# Tracing side-chain changes in a minibinder against SsgB

The target is the sporulation-specific cell division protein SsgB from Pseudonocardia.

Target sequence: MNEIQTVLHPYPLTGGRVYPPMQVILTWRPTRPHEITLAAGRTSWVFARDLLAAGLDAPAGLGDVSILPDLAAEEERVELVLSAPSGRMALPLPVDALRTLLAATWDIVPAGAEARVWEAAWTDGMFPAGGAQ

Starting binder: MRVTMTLSDGTRATVDLDDPGFEDSYIIDYTVIRPSDPRDRRYRVILIARLADGRVERGTVEVERED

Co-folded model of the target and the binder:
């Protein structure tokens, strides 16, 4: 099974200011099919694939990650709001790119099939990757 | 590996999947999709070019990797 990566270059929003574009990498691995890992700078966040899917259509959030659609923009975007002890950052991400990522992951491990892949990884002695919080 | 798409104005936009960077006049977001069969080395790359004038252009390229 293959890893899928989406590389995006949003303009981050922090403290009411827009900053130069930052490389953001969303990674999905079939060995941990419930999870999306987002890496931005020196920090990463792990959140549910289903949370991302829900957040494209309506506000969604859990823990340090919130996803807020911005359907009024010329290009449909979501604000991905990330929280850390050092502060809060919003990454406006294009909906089309996120749907492309999700569709590619569902072709490999459909929604609802995650438990079978997780059980196989556990049997092989694989461990969850640590998350940044 | 370099992947190129042609924009609607005829400009060629290129991204290096092994060493991606930023361009001044456009930004290329991309998704690498690998086939489920490990013997199939053809990858699909979906590119989304965001131009300085605000237009968004999408391309799909199929590439073959050595490994």
């Amino acid at each position: 099974m293959n890893e899928i990566q989406t590389v995006l270059h949003p303009y981050p929003l922090t403290g009411g200011r827009v900053y130069p574009p930052m490389q953001v990498i969303l990674t999905w691995r079939p060995t941990r099919p419930h999870e999306i890992t987002l890496a931005a700078g020196r920090t990463s966040w792990v959140f549910a694939r289903d949370l991302l899917a829900a957040g494209l259509d309506a506000p969604a959030g859990l823990g340090d990650v919130s996803i807020l659609p911005d359907l009024a923009a010329e290009e449909e975007r979501v604000e991905l709001v990330l929280s850390a002890p050092s502060g809060r950052m919003a990454l406006p991400l294009p909906v089309d790119a996120l749907r492309t990522l999700l569709a590619a992951t569902w072709d490999i491990v459909p929604a609802g099939a995650e438990a079978r892949v997780w059980e196989a990884a556990w049997t092989d002695g694989m461990f969850p990757a640590g998350g940044a919080q | 590996m370099r992947v190129t798409m042609t924009l609607s104005d005829g400009t060629r936009a290129t991204v290096d999947l092994d060493d991606p960077g930023f361009e001044d006049s456009y930004i290329i977001d991309y998704t690498v999709i690998r086939p489920s069969d490990p013997r199939d080395r053809r990858y699909r790359v979906i590119l989304i070019a965001r131009l300085a004038d605000g237009r968004v252009e999408r391309g799909t390229v199929e590439v073959e990797r050595e490994d």

All structures and outcomes here are computed predictions, not laboratory measurements.

## 1. Thr31 to Tyr

For the Thr31 to Tyr mutant, predicted binding strength shrinks relative to the starting design, our reference. Thr31, on the binder's third strand, hydrogen-bonds to target Thr6. With Tyr the complex cannot be modelled reliably, perhaps because the ring is too bulky for this spot.

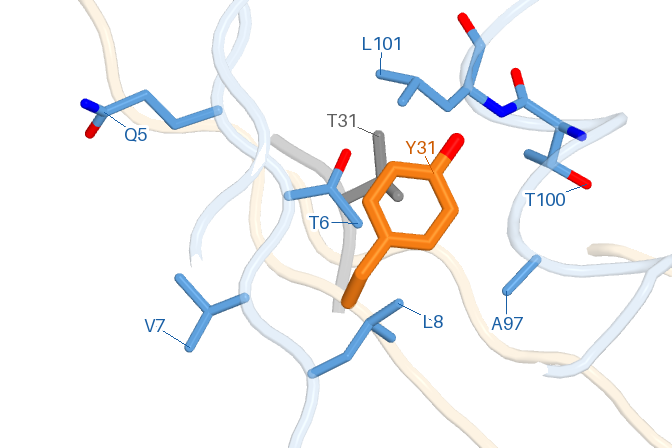
Thr31 to Tyr near target Thr6, Leu8 and Thr100, with the old side chain gray, the new one orange and target residues blue. The close-ups each come from a single predicted structure, whose polar contacts are dashed; the text follows the consensus of the predictions, so the two can differ.

## 2. Phe22 to Tyr

Once Phe22 to Tyr is introduced, the binder is predicted to be neither tighter nor weaker. In this binder loop, Phe rests against target His9, whereas Tyr leans on target Pro21. The exchange seems about even, and the reference keeps Phe.

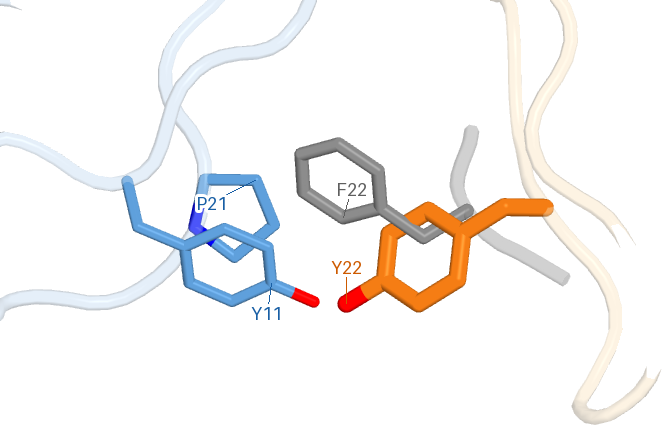
Phe22 to Tyr beside target Tyr11 and Pro21, with the old binder superposed on the new pose.

## 3. Asp29 to Leu

Predicted affinity for the Asp29 to Leu mutant goes down. Asp29, on the third strand, touches target Leu8 and hydrogen-bonds to the backbone and side chain of target His9. The mutant has no dependable placement; Leu presumably gives up those bonds without gaining enough packing in return.

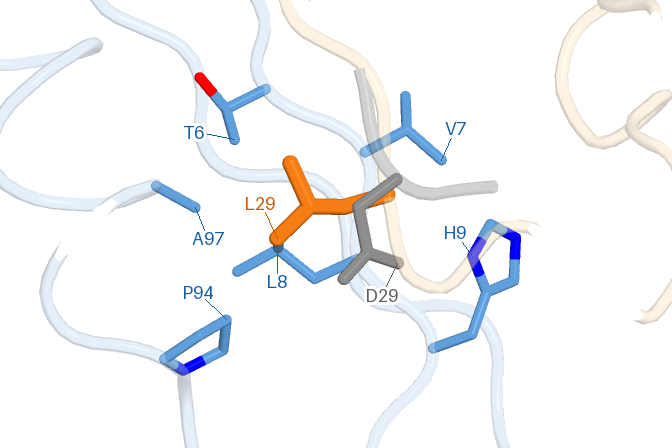
Asp29 to Leu, overlaid on the earlier pose, near target Leu8, His9 and Ala97.

## 4. Tyr30 to Asp

Basically, Tyr30 to Asp pushes predicted binding downward. The binder's Tyr30 pairs its backbone with target Val7 and lays its ring over that side chain. With Asp the docking becomes uncertain, plausibly because a short, charged residue covers valine poorly and is unfavorable in a strand.

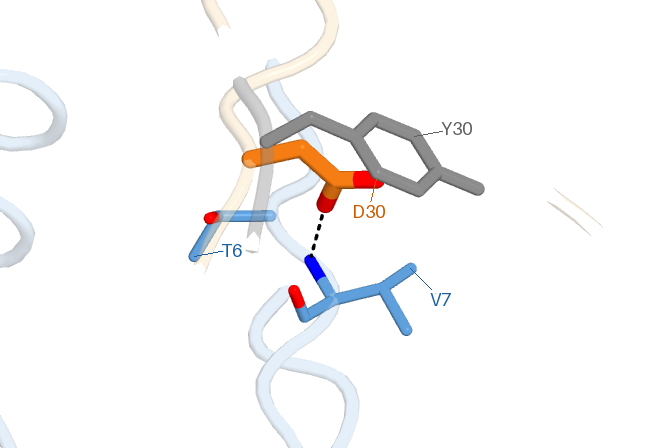
Tyr30 to Asp opposite target Thr6 and Val7.

## 5. Arg58 to Tyr

For the Arg58 to Tyr mutant, the predicted strength of binding persists. Arg58, on the binder's fifth strand, hydrogen-bonds to Thr100 in a target helix, while Tyr instead lies against nearby Asp96. Neither contact appears preferable, and the change is not kept.

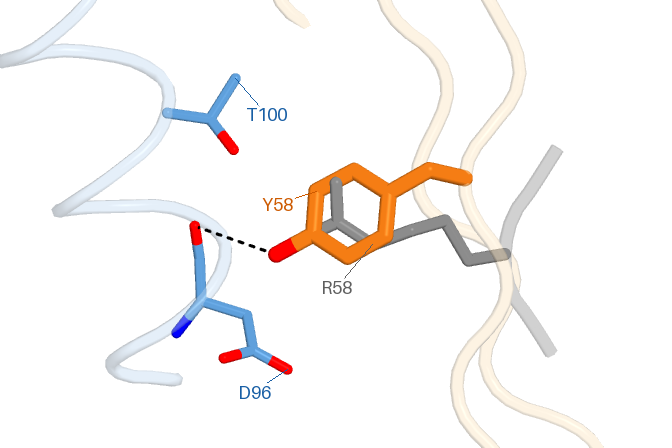
Arg58 to Tyr beside target Asp96 and Thr100.

## 6. Val56 to Asn

With Val56 to Asn, the design becomes a weaker binder in the prediction. Val56, also on the fifth strand, only grazes target Glu75, so contacts hardly explain why the mutant's placement is unreliable. Losing a β-branched residue may unsettle the binder's own sheet.

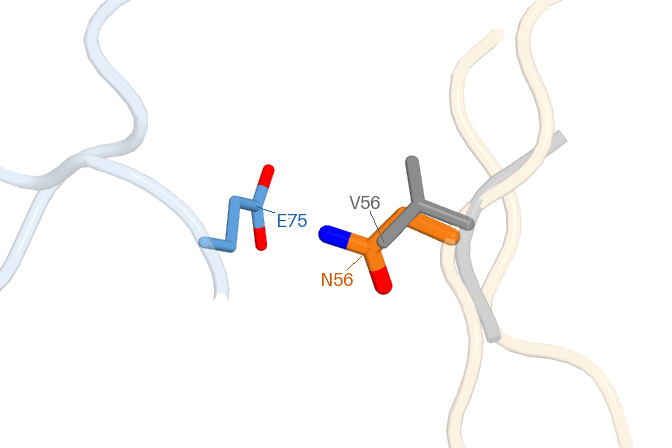
Val56 to Asn, overlaid on the earlier pose, near target Glu75.

## 7. Tyr30 to Lys

Predicted affinity for the Tyr30 to Lys mutant drops. The ring that covered target Val7 is gone, and no convincing complex emerges. Since both charges fare badly here, the likely issue is losing a broad, nonpolar surface over the valine.

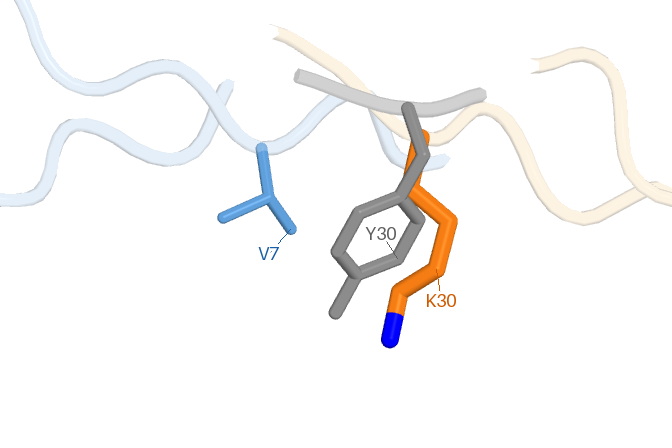
Tyr30 to Lys opposite target Val7.

## 8. Ile33 to Gln

Changing Ile33 to Gln pushes expected binding downward. Ile33 reaches from the binder's third strand to Ala104 on a target helix. Gln leaves the pose in doubt, and I would infer that a flexible, polar side chain suits this nonpolar patch poorly.

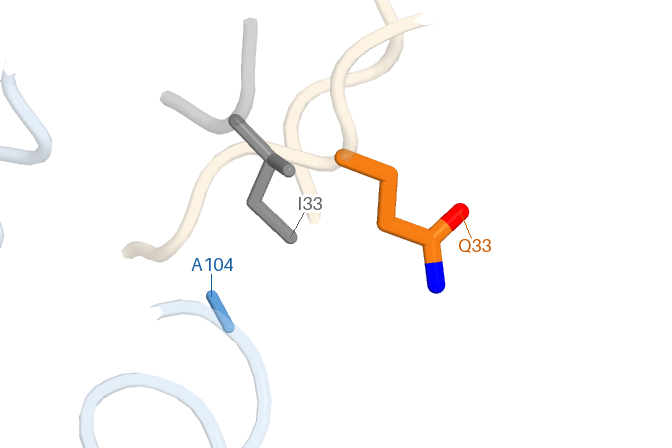
Ile33 to Gln, overlaid on the earlier pose, near target Ala104.

## 9. Asp29 to Arg

For the Asp29 to Arg mutant, computed binding strength falls. Asp's hydrogen bonds to target His9 give way to no well-defined arrangement. Target Glu75 and Asp96 are nearby, but a positive charge apparently does not compensate, perhaps because it sits awkwardly beside target Leu8.

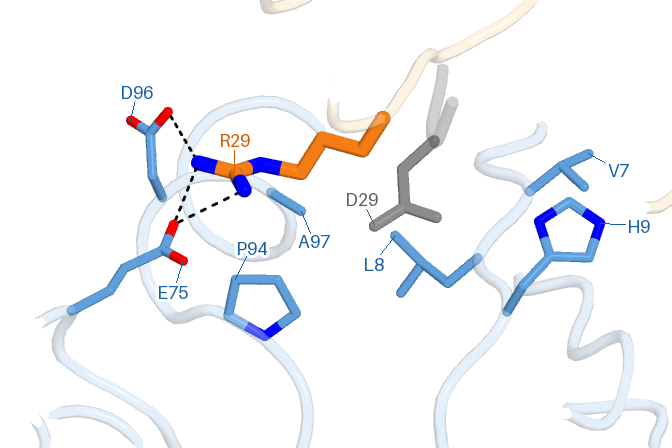
Asp29 to Arg among target Leu8, His9, Glu75 and Asp96.

## 10. Phe22 to Thr

Once Phe22 to Thr is introduced, the binder is modelled as no tighter and no weaker. Phe's contact with target His9 disappears, and Thr finds no lasting partner. That suggests the ring contributes little, though the reference retains it.

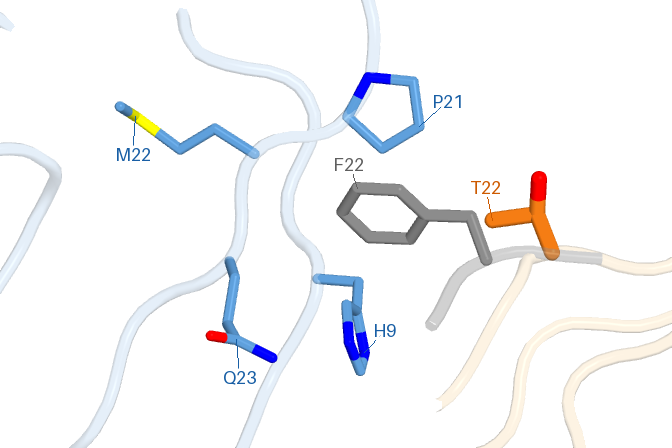
Phe22 to Thr near target His9, Pro21 and Gln23.

## 11. Ser36 to Tyr

Predicted affinity for the Ser36 to Tyr mutant stays about the same. Ser36, in the loop after the binder's third strand, just brushes target Asn2. Tyr36 makes backbone hydrogen bonds with target Met1 and Asn2 and leans on target Ile108. The added contacts bring no clear benefit, so Ser stays.

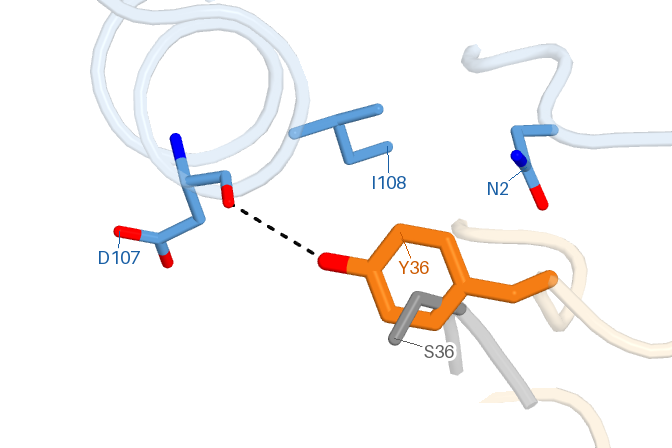
Ser36 to Tyr beside target Asn2, Asp107 and Ile108.

## 12. Phe22 to Glu

Basically, Phe22 to Glu moves predicted binding nowhere. Like Thr, Glu gives up target His9 and makes no consistent contact. Aromatic, small polar and acidic residues all seem tolerated in this loop position, and the reference is unchanged.

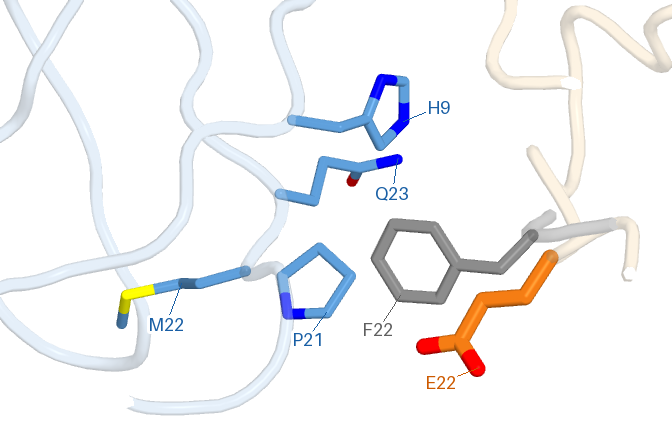
Phe22 to Glu near target His9, Pro21 and Gln23.

## 13. Ile48 to Phe

For the Ile48 to Phe mutant, the predicted strength of binding grows. From the binder's fourth strand, Ile reaches only target Ala97, whereas Phe spreads across target Asp96, Ala97 and Thr100. The flat ring probably covers this helical surface more fully. This mutant becomes the reference.

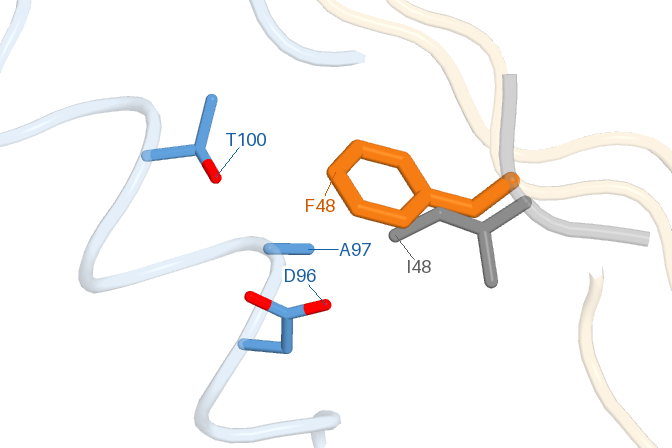
Ile48 to Phe against target Asp96, Ala97 and Thr100.

## 14. Ile33 to Tyr

Once Ile33 to Tyr is introduced, the design is predicted to become a much tighter binder. Tyr keeps Ile's contact with target Ala104 and extends to Asn2 and Ile4 on the target's N-terminal strand. Binder Val32 also gains packing with target Gln5, and binder Arg34 a hydrogen bond to it.

The ring seems to bridge strand and helix with a rigid, largely nonpolar surface that Gln could not offer. The new reference carries Tyr33 and Phe48.

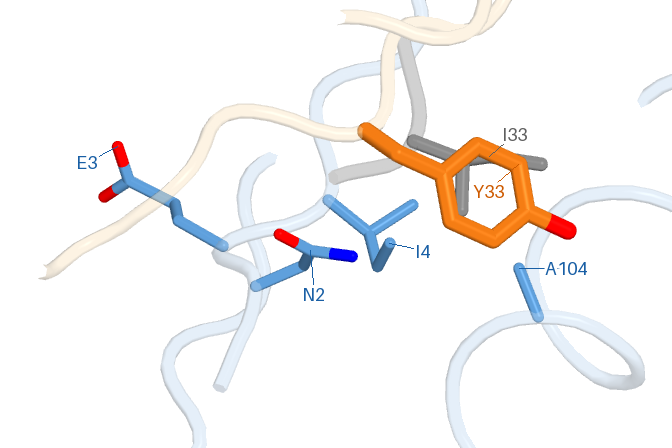
Ile33 to Tyr among target Asn2, Ile4 and Ala104.

## 15. Asp29 to Phe

Predicted affinity for the Asp29 to Phe mutant goes up. Phe forfeits the hydrogen bonds to target His9 but keeps Leu8 and reaches the target's helical Asp96, Ala97 and Thr100. Binder Thr31 now touches target Thr100, and binder Tyr33 hydrogen-bonds to target Asp107. Meanwhile, the binder's Ile27, Val32 and Phe48 lose their packing with target His9, Gln5 and Ala97, respectively.

Aromatic packing between strand and helix apparently outweighs these losses. Leu and Arg were tried before Tyr33 and Phe48 were present, so the background may also matter. Phe29 joins the reference.

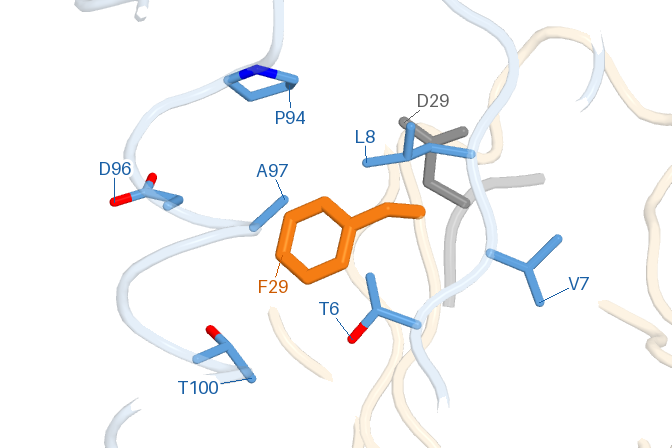
Asp29 to Phe among target Leu8, Asp96, Ala97 and Thr100.

## 16. Tyr33 to Glu

Changing Tyr33 to Glu pushes predicted binding sharply downward. In the reference, Tyr33 contacts target Asn2, Ile4, Ala104 and Ile108 and hydrogen-bonds to Asp107; Glu retains only Ile4. The binder's Pro20 and Thr31 also part from target Ile25 and Thr100, and its Arg34 loses a backbone hydrogen bond to target Asn2. Glu likely underfills the site while placing a negative charge near target Asp107.

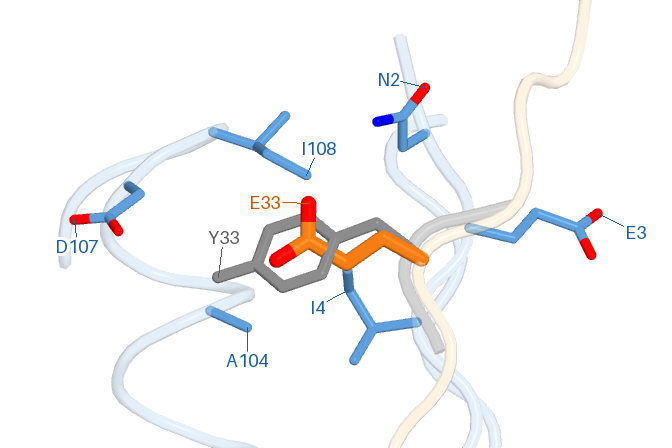
Tyr33 to Glu among target Ile4, Ala104, Asp107 and Ile108.

## 17. Arg34 to Glu

For the Arg34 to Glu mutant, expected binding strength shrinks greatly. The binder's Arg34 pairs its backbone with target Glu3, makes a backbone hydrogen bond to target Asn2 and lies along target Gln5. Glu could in principle keep the backbone bonds, yet no trustworthy pose results. Repulsion from target Glu3 is one possible cause.

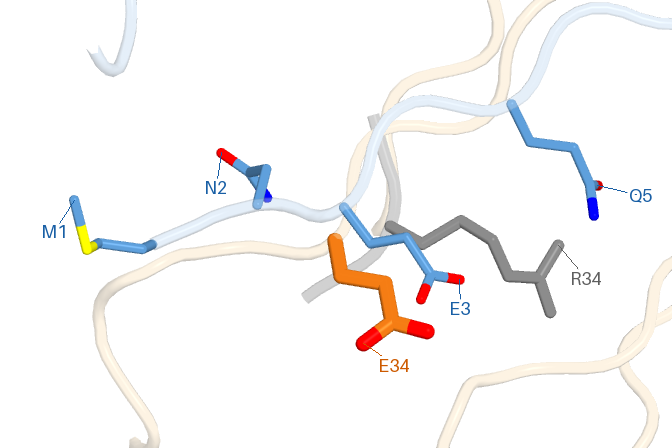
Arg34 to Glu, overlaid on the earlier pose, near target Asn2, Glu3 and Gln5.

## 18. Pro35 to Tyr

With Pro35 to Tyr, the design is predicted to become a far weaker binder. Pro35, ending the binder's third strand, only skims target Met1 and Asn2. Tyr settles against Asn2, but binder Tyr33 and Arg34 both lose their hold on that residue. Proline may matter by fixing the local backbone, or the new ring may displace its neighbors.

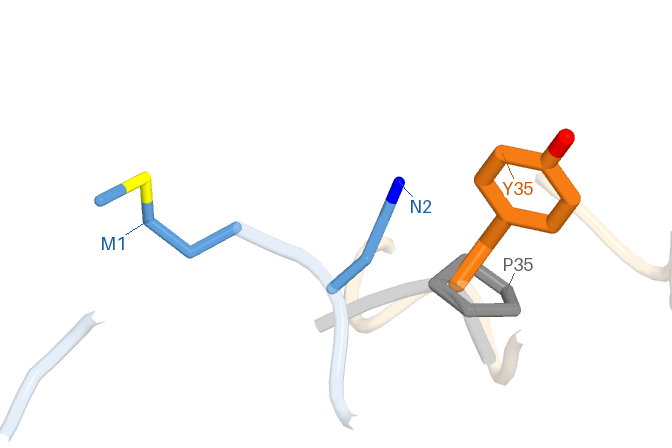
Pro35 to Tyr beside target Met1 and Asn2.

## The resulting design

The best design combines Ile48 to Phe, Ile33 to Tyr and Asp29 to Phe. It is predicted to bind far better than the starting design, with a confidently modelled interface.

Final binder: MRVTMTLSDGTRATVDLDDPGFEDSYIIFYTVYRPSDPRDRRYRVILFARLADGRVERGTVEVERED

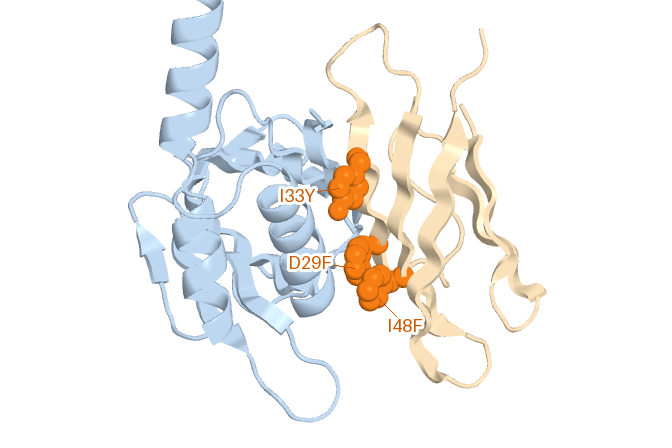
The whole final complex, with the target pale blue, the binder pale orange and side chains differing from the start as orange spheres.

## What SsgB wants from a binder

The predictions favor a binder strand paired with the target's N-terminal strand, with the backbones of binder residues 30, 32 and 34 bonded to target Val7, Gln5 and Glu3. Along it, they favor Tyr30 over target Val7, a compact Thr31 bonded to target Thr6, and retaining Arg34 and Pro35.

The predicted gains come from aromatic rings facing the target's helical surface. Binder Tyr33 spans target Ile4, Ala104 and Ile108 and bonds to Asp107, while binder Phe29 links target Leu8 to Ala97 and Thr100. Binder Phe48 sits alongside on target Asp96. Untested supporting contacts include binder Ile46 on target Thr100 and a salt bridge from binder Arg50 to target Glu75.

Binder positions 22, 36 and 58 appear indifferent to the changes tried. The predictions argue against Leu or Arg at 29, a charge at 30, Gln or Glu at 33, Glu at 34 and Asn at 56. Nor are rings welcome everywhere: Tyr at 31 or 35 lowers predicted affinity.